Target, an HNH nuclease domain-containing protein from Streptomyces: MEREAYTRKEIGERDGWECGHCLTPVPREADPRDPRAPQVDHITAVVQGGADTRDNVTISHRYCNADRWGLGRRCTPAQAGERLARAVVVYEARRGAAR

Starting nanobody binder, numbered sequentially along its chain: QVQLVESGGGLVQAGDSLRLSCAASGRIPSSAILGWFRQALGKEREFVAVIKLLDDSTYYTDSVKGRFTISRDNAKNTVYLQMNSLKPEDTAVYYCARWPPGAGNDYSNPDNVGYWGQGTQVTVSS

Modelled complex:
Amino acid sequence: MEREAYTRKEIGERDGWECGHCLTPVPREADPRDPRAPQVDHITAVVQGGADTRDNVTISHRYCNADRWGLGRRCTPAQAGERLARAVVVYEARRGAAR
Amino acid sequence: QVQLVESGGGLVQAGDSLRLSCAASGRIPSSAILGWFRQALGKEREFVAVIKLLDDSTYYTDSVKGRFTISRDNAKNTVYLQMNSLKPEDTAVYYCARWPPGAGNDYSNPDNVGYWGQGTQVTVSS
């Protein structure tokens, strides 16, 4: 099994903290439920035979990672960014309501 | 915040060479994926070449292999397309492109491009 040790910080720095799906900024830290929260995402999914190596991972937004799974087919990077922006509006509204 | 600006286009004769440049404003991460598409009048954008900055691996569409070379300048955030033995069929607007890593190896689909340059015209007369 091909596997490398890496950290989210290492991958984020390599990728300039730009999301590997929409190419917009990823914060270094965020509330875990924030759609912008940083995650390390596999470019080729492990279930499809993707290795757990630096060349098969990217920094991403939590939502952009989850959204690609929900569509079954990748939307364009611009569409991914727009969908993230809408998810952020919903998240912020829910946070304001829950106070 | 990254912008892509192409230069080096122009009018040349068949058989001539041109070098296109794509300058990226702002910082480009070491994992960036940059390349070129072209669009001839009345046709769809066509993939030309890509370079992955992390390992300098390159890929080309078949019609330009052996004639075009993509390269980069490590010091200047600039990617080049050296076009040799130009033919009238190479006439097109050439666009610099940046792909997100999540596009995988599907470079030929323009829908997978994250950022486009404004384009530079290359015209090859017979």

All structures and binding outcomes here are predictions from a modeled interface, not measurements.

## Mutant 1: G104D

Gly104, in the binder's CDR3 loop, only grazes target Ile43. The binder with G104D is predicted to underperform the starting sequence, which remains the working design.

Asp104 finds no stable partner. Elsewhere in the loop, Gly102 loses its backbone hydrogen bond with target Gly20, Pro100 its packing on target His21, and Arg98 its packing on target Leu23. Replacing the flexible glycine may shift CDR3 as a whole.

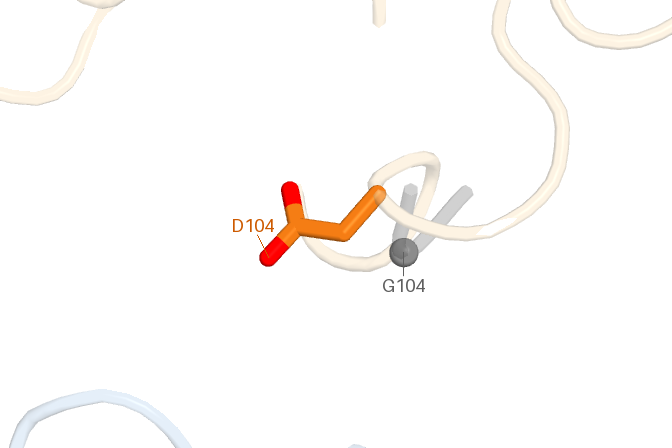
G104D with the old binder laid onto the new pose, showing the old residue in gray and the new in orange (target residues, blue in close-ups, are out of range here). The close-ups each come from a single predicted structure, whose polar contacts are dashed; the discussion ignores those that don't recur across predictions.

## Mutant 2: L54Y

Leu54, in CDR2, rests against target Arg14. Due to L54Y, the predicted interaction is undermined, and the mutation is dropped.

Tyr54 only brushes that arginine, while binder Ser31 and Arg98 stop packing on target Arg14 and Leu23, respectively. The larger, rigid ring probably fits beside the arginine less well than leucine does.

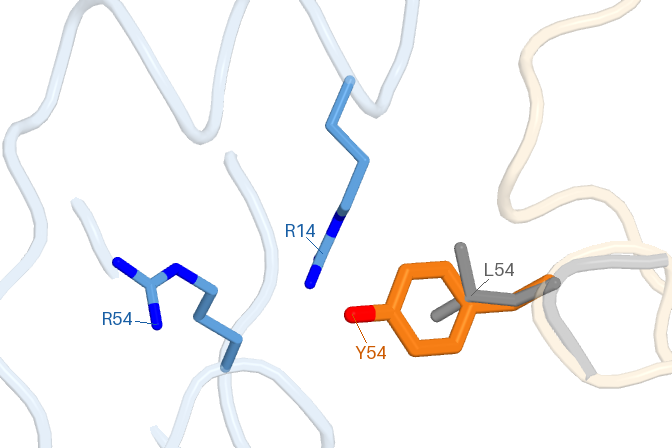
L54Y with target Arg14 and Arg54.

## Mutant 3: D111R

Asp111, in CDR3, lies against target Thr76. Modeling of D111R indicates essentially unaltered binding, and the working design keeps aspartate.

Arg111 makes only glancing contact with target Thr76 and Pro77. Tolerance of a charge reversal suggests that this position contributes little through charge.

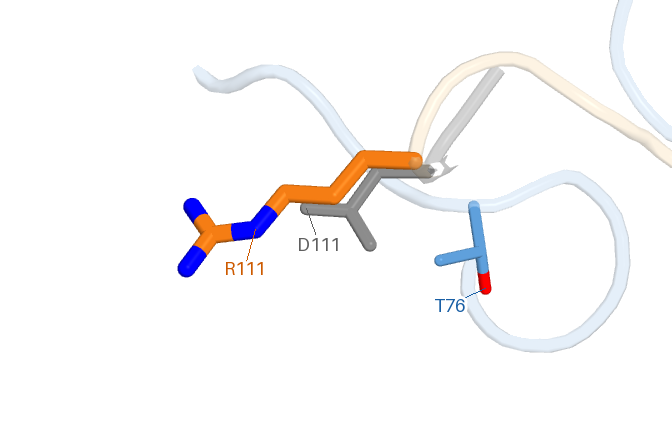
D111R with target Thr76.

## Mutant 4: P29G

Pro29, in CDR1, packs against target Asp15. The P29G mutant is expected to bind less tightly than the working design and is set aside.

Gly29 merely skims target Arg14, Asp15 and Gly16. Glycine removes both the packing surface of the proline ring and its restraint on the backbone, and either loss could explain the result.

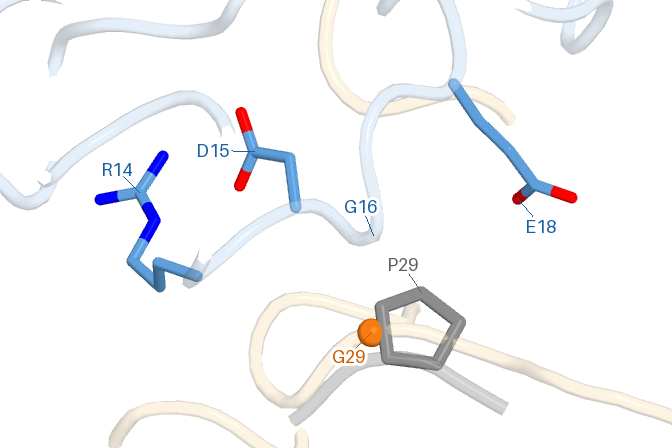
P29G with target Arg14, Asp15, Gly16 and Glu18.

## Mutant 5: N112V

Asn112, in CDR3, has marginal contact with target Pro77. Were the binder to take on N112V, the predicted result would be no appreciable change in binding, so the working design stays as it is.

Val112 is just as peripheral, and its hydrophobic surface gains no packing. Binder Arg98 loses its packing on target Leu23 at no evident cost, which suggests that this contact alone is not decisive.

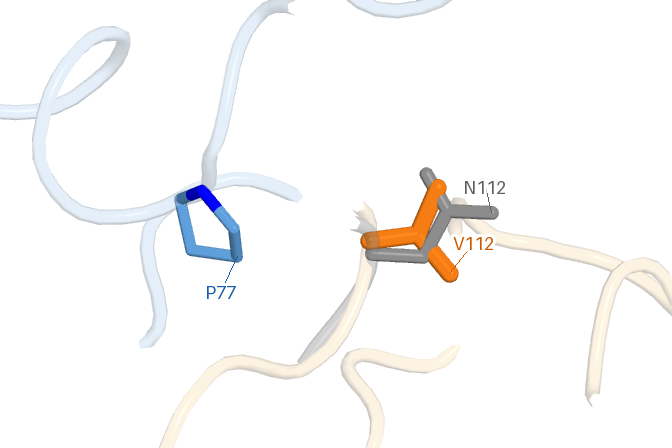
N112V with target Pro77.

## Mutant 6: G102L

Gly102, in CDR3, forms a backbone-to-backbone hydrogen bond with target Gly20. The binder with G102L roughly matches the working design in predicted binding and is not carried forward.

Leu102 preserves the bond and adds packing against target Gly20, His21, Asp41, Ile43 and Thr58. There is evidently room for a side chain, but the contacts do not explain why filling it brings no gain.

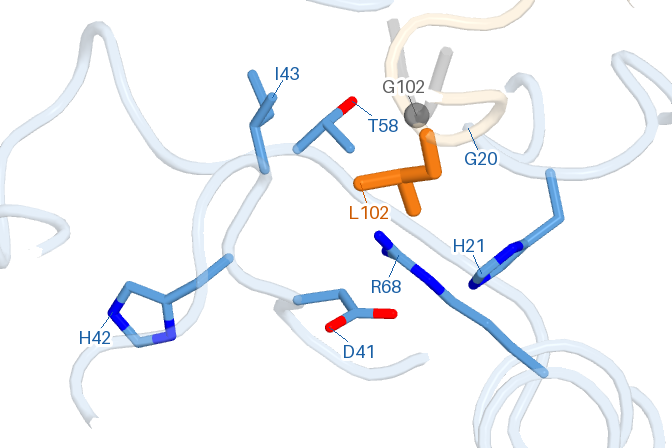
G102L with target Gly20, His21, Asp41, His42, Ile43, Thr58 and Arg68.

## Mutant 7: P101S

Pro101, in CDR3, sits against target Gly20. With P101S, the modeled interaction is about as strong as before, and the mutation is not adopted.

Ser101 hydrogen-bonds to target Thr58. Binder Pro100 takes over the packing on target Gly20, while binder Arg98 comes off target Leu23. These gains and losses may roughly cancel.

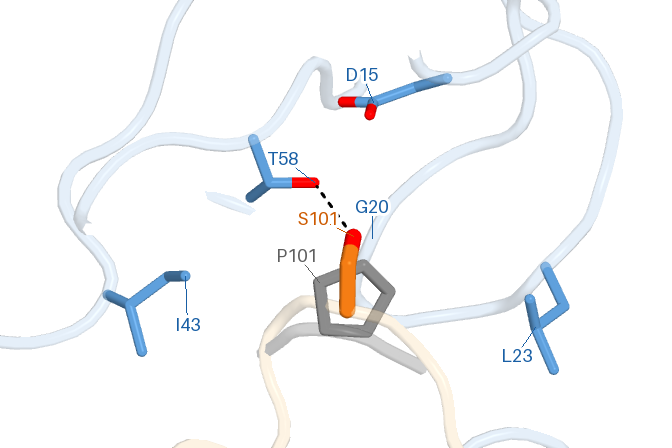
P101S with target Asp15, Gly20, Leu23, Ile43 and Thr58.

## Mutant 8: R98M

Arg98, at the base of CDR3, forms a salt bridge with target Glu18 and leans on target Leu23. The prediction for R98M is severely impaired binding, so arginine stays.

The mutant cannot be placed reliably on the target. Methionine offers a long side chain for packing but no positive charge to pair with glutamate, which points to the salt bridge as a likely anchor of the complex.

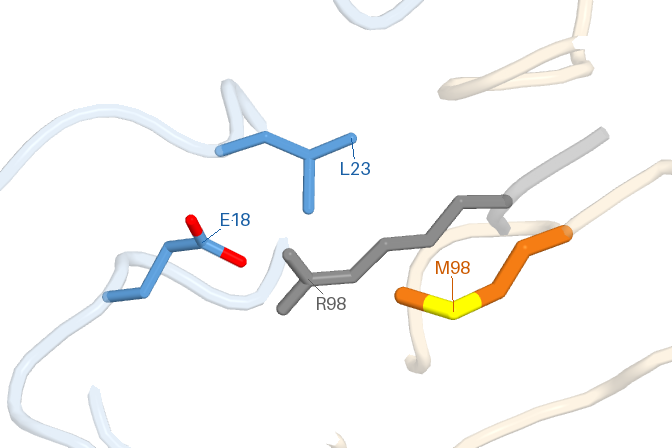
R98M with target Glu18 and Leu23.

## Mutant 9: P29E

P29E puts glutamate in place of the CDR1 proline that rests on target Asp15. This mutant is expected to bind far less tightly than the working design and is discarded.

No dependable binding arrangement emerges. Like glycine, glutamate gives up the proline ring, but it also brings negative charge toward target Asp15 and nearby acidic residues. Repulsion plausibly accounts for the larger penalty.

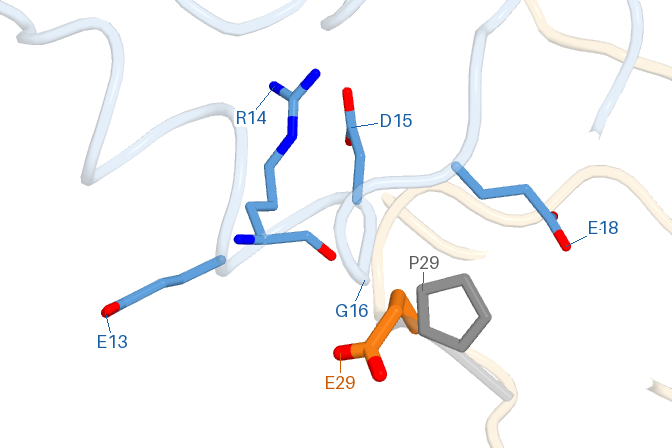
P29E with target Glu13, Arg14, Asp15, Gly16 and Glu18.

## Mutant 10: G104M

Gly104 of CDR3 lies just within reach of target Ile43. Were the binder to take on G104M, the computed result would be weaker binding, so glycine is retained.

Met104 does pack against that isoleucine, while binder Arg98 loses its packing on target Leu23. Since both a charged and a hydrophobic replacement fare worse, the loop may depend on the small size or backbone freedom of glycine.

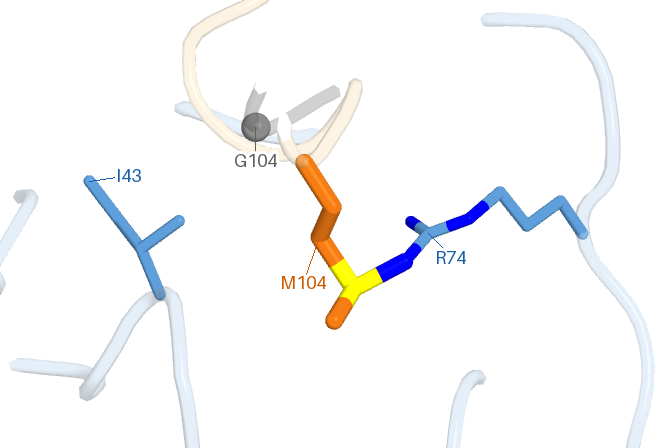
G104M with target Ile43 and Arg74.

## Mutant 11: L54V

L54V shortens the CDR2 leucine that lies against target Arg14. The binder with this mutation is predicted to underperform the working design, which keeps Leu54.

Val54 holds no lasting contact with the target, probably because it is too short to reach. Together with the tyrosine result, this suggests that the site selects for length and shape as well as hydrophobicity.

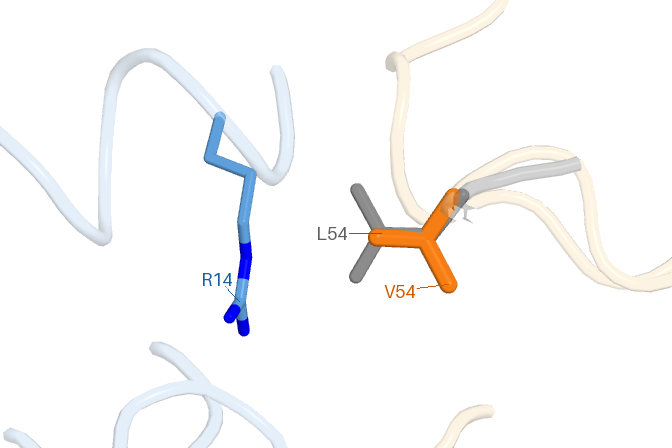
L54V with target Arg14.

## Mutant 12: S31P

Ser31, in CDR1, packs against target Arg14 and hydrogen-bonds to target Asp15. Due to S31P, the predicted interaction is badly undermined, and the mutation is rejected.

The modeled complex is too uncertain for contacts to be assigned. Proline has neither a hydroxyl nor a backbone NH to donate to the aspartate, and its ring may also distort CDR1.

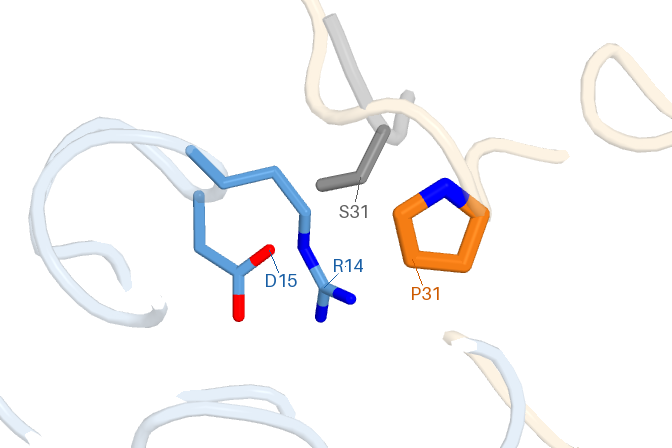
S31P with target Arg14 and Asp15.

## Mutant 13: G114I

Gly114, near the end of CDR3, lightly touches target Leu23 and Pro77. Modeling of G114I indicates greatly impaired binding, and the working design is unchanged.

The binder adopts no convincing position on the target. A bulky, branched side chain may crowd those target residues or disturb the base of CDR3. Sparse contact evidently does not guarantee that a glycine can be replaced.

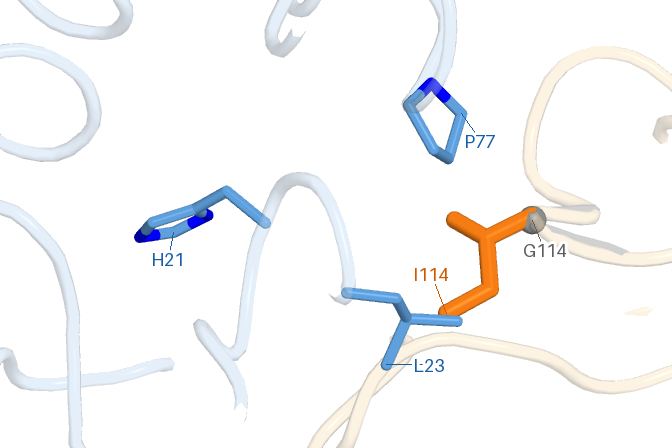
G114I laid onto the earlier design's pose, with target His21, Leu23 and Pro77.

## Mutant 14: N112S

N112S places a smaller polar residue at the CDR3 position where asparagine grazes target Pro77. The mutant is expected to bind more tightly than the working design and takes its place.

Ser112 still only grazes that proline, so its direct contacts do not explain the gain. Because valine is neutral here, one possibility is that a small polar side chain better suits the local shape of the loop.

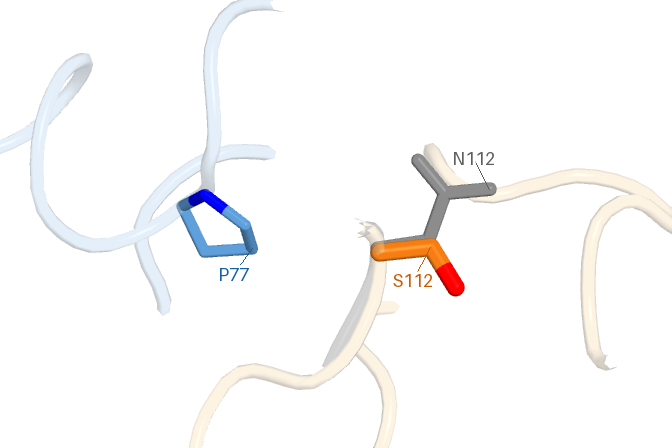
N112S with target Pro77.

## Mutant 15: S31N

In the working design, now carrying N112S, Ser31 of CDR1 lies against target Arg14 and hydrogen-bonds to target Asp15. Were the binder to take on S31N, the predicted result would be reduced binding, so serine stays.

Asn31 keeps a hydrogen bond to the aspartate and packs against it, but gives up the packing on the arginine. Binder Leu54 gains contact with target Asp55, and binder Arg98 no longer rests on target Leu23. Serine's compactness may be what lets it engage target Arg14 and Asp15 together.

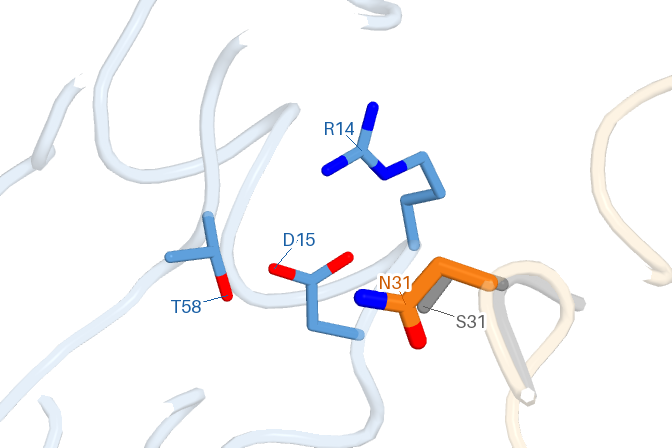
S31N with target Arg14, Asp15 and Thr58.

## Mutant 16: P101R

In the working design, Pro101 of CDR3 contacts target Gly20 and Thr58. The binder with P101R is predicted to outbind the working design, and the mutation is carried forward alongside N112S.

Arg101 packs against target Arg14, Ile43 and Thr58 and hydrogen-bonds to the backbone of target Asp55 and Val57. Its long side chain can deliver hydrogen-bond donors to carbonyls that serine, neutral at this position, presumably cannot reach. These gains appear to outweigh the nearby like charge of target Arg14.

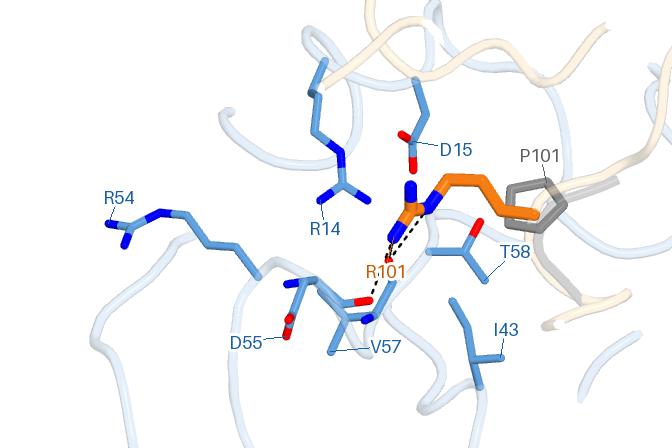
P101R with target Arg14, Asp15, Ile43, Arg54, Asp55, Val57 and Thr58.

## Mutant 17: G102A

Gly102, now next to Arg101 in CDR3, still shares a backbone hydrogen bond with target Gly20. With G102A, the predicted interaction is essentially undisturbed, and the working design keeps glycine.

Ala102 retains the bond and adds packing on target His21. As with leucine, the extra contact brings no clear benefit, suggesting that this position contributes mainly through its backbone.

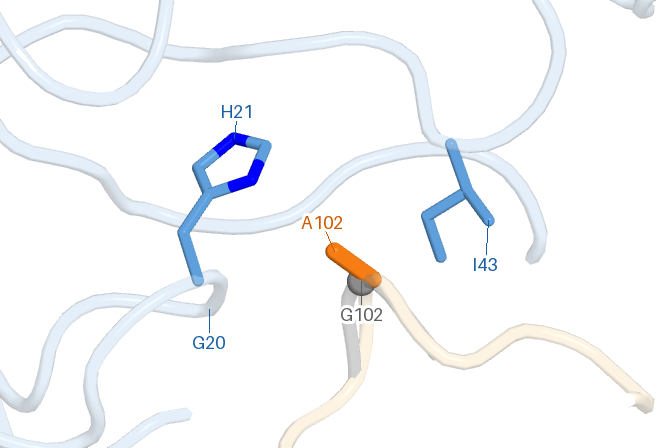
G102A with target Gly20, His21 and Ile43.

## Final design and target preferences

The best design overall is P101R+N112S: QVQLVESGGGLVQAGDSLRLSCAASGRIPSSAILGWFRQALGKEREFVAVIKLLDDSTYYTDSVKGRFTISRDNAKNTVYLQMNSLKPEDTAVYYCARWPRGAGNDYSNPDSVGYWGQGTQVTVSS

It is predicted to bind far better than the starting nanobody, with moderate confidence in the modeled interface.

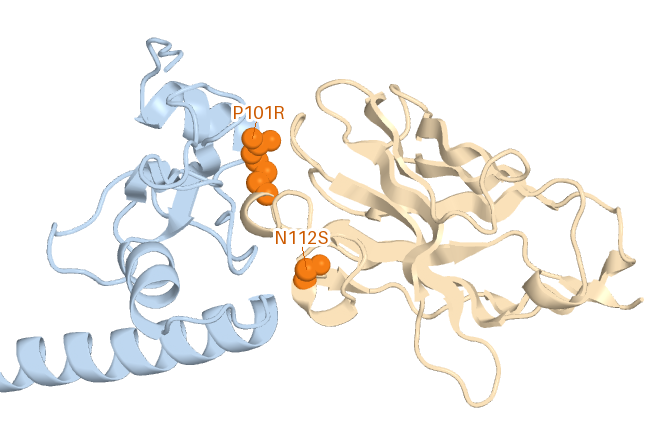
The whole final complex, with the target in pale blue, the binder in pale orange and the P101R+N112S side chains as orange spheres.

The predictions favor a binder that holds the target mainly through CDR3. Arg98 supplies a positive charge for target Glu18, and Arg101 supplies a long hydrogen-bond donor for the backbone of target Asp55 and Val57. Binder position 102 bonds to target Gly20 through its backbone and accepts glycine, alanine or leucine. Binder Pro100 covers target Gly20, His21, Leu23 and Pro77, and binder Tyr115 packs against target Leu23 and bonds to its backbone, though neither is tested by mutation. At the binder's periphery, serine is preferred at 112, while 111 tolerates aspartate or arginine.

Against the helical target residues Arg14 and Asp15, the predictions favor a closely fitted set from CDR1 and CDR2: rigid Pro29, small hydrogen-bonding Ser31 and medium-sized aliphatic Leu54. They weigh most heavily against binders with an uncharged methionine at 98, an acidic residue at 29, proline at 31 or bulk at 114. They also disfavor glycine at 29, asparagine at 31, tyrosine or valine at 54, and either tested replacement of binder Gly104, even when the new side chain adds contact with the target.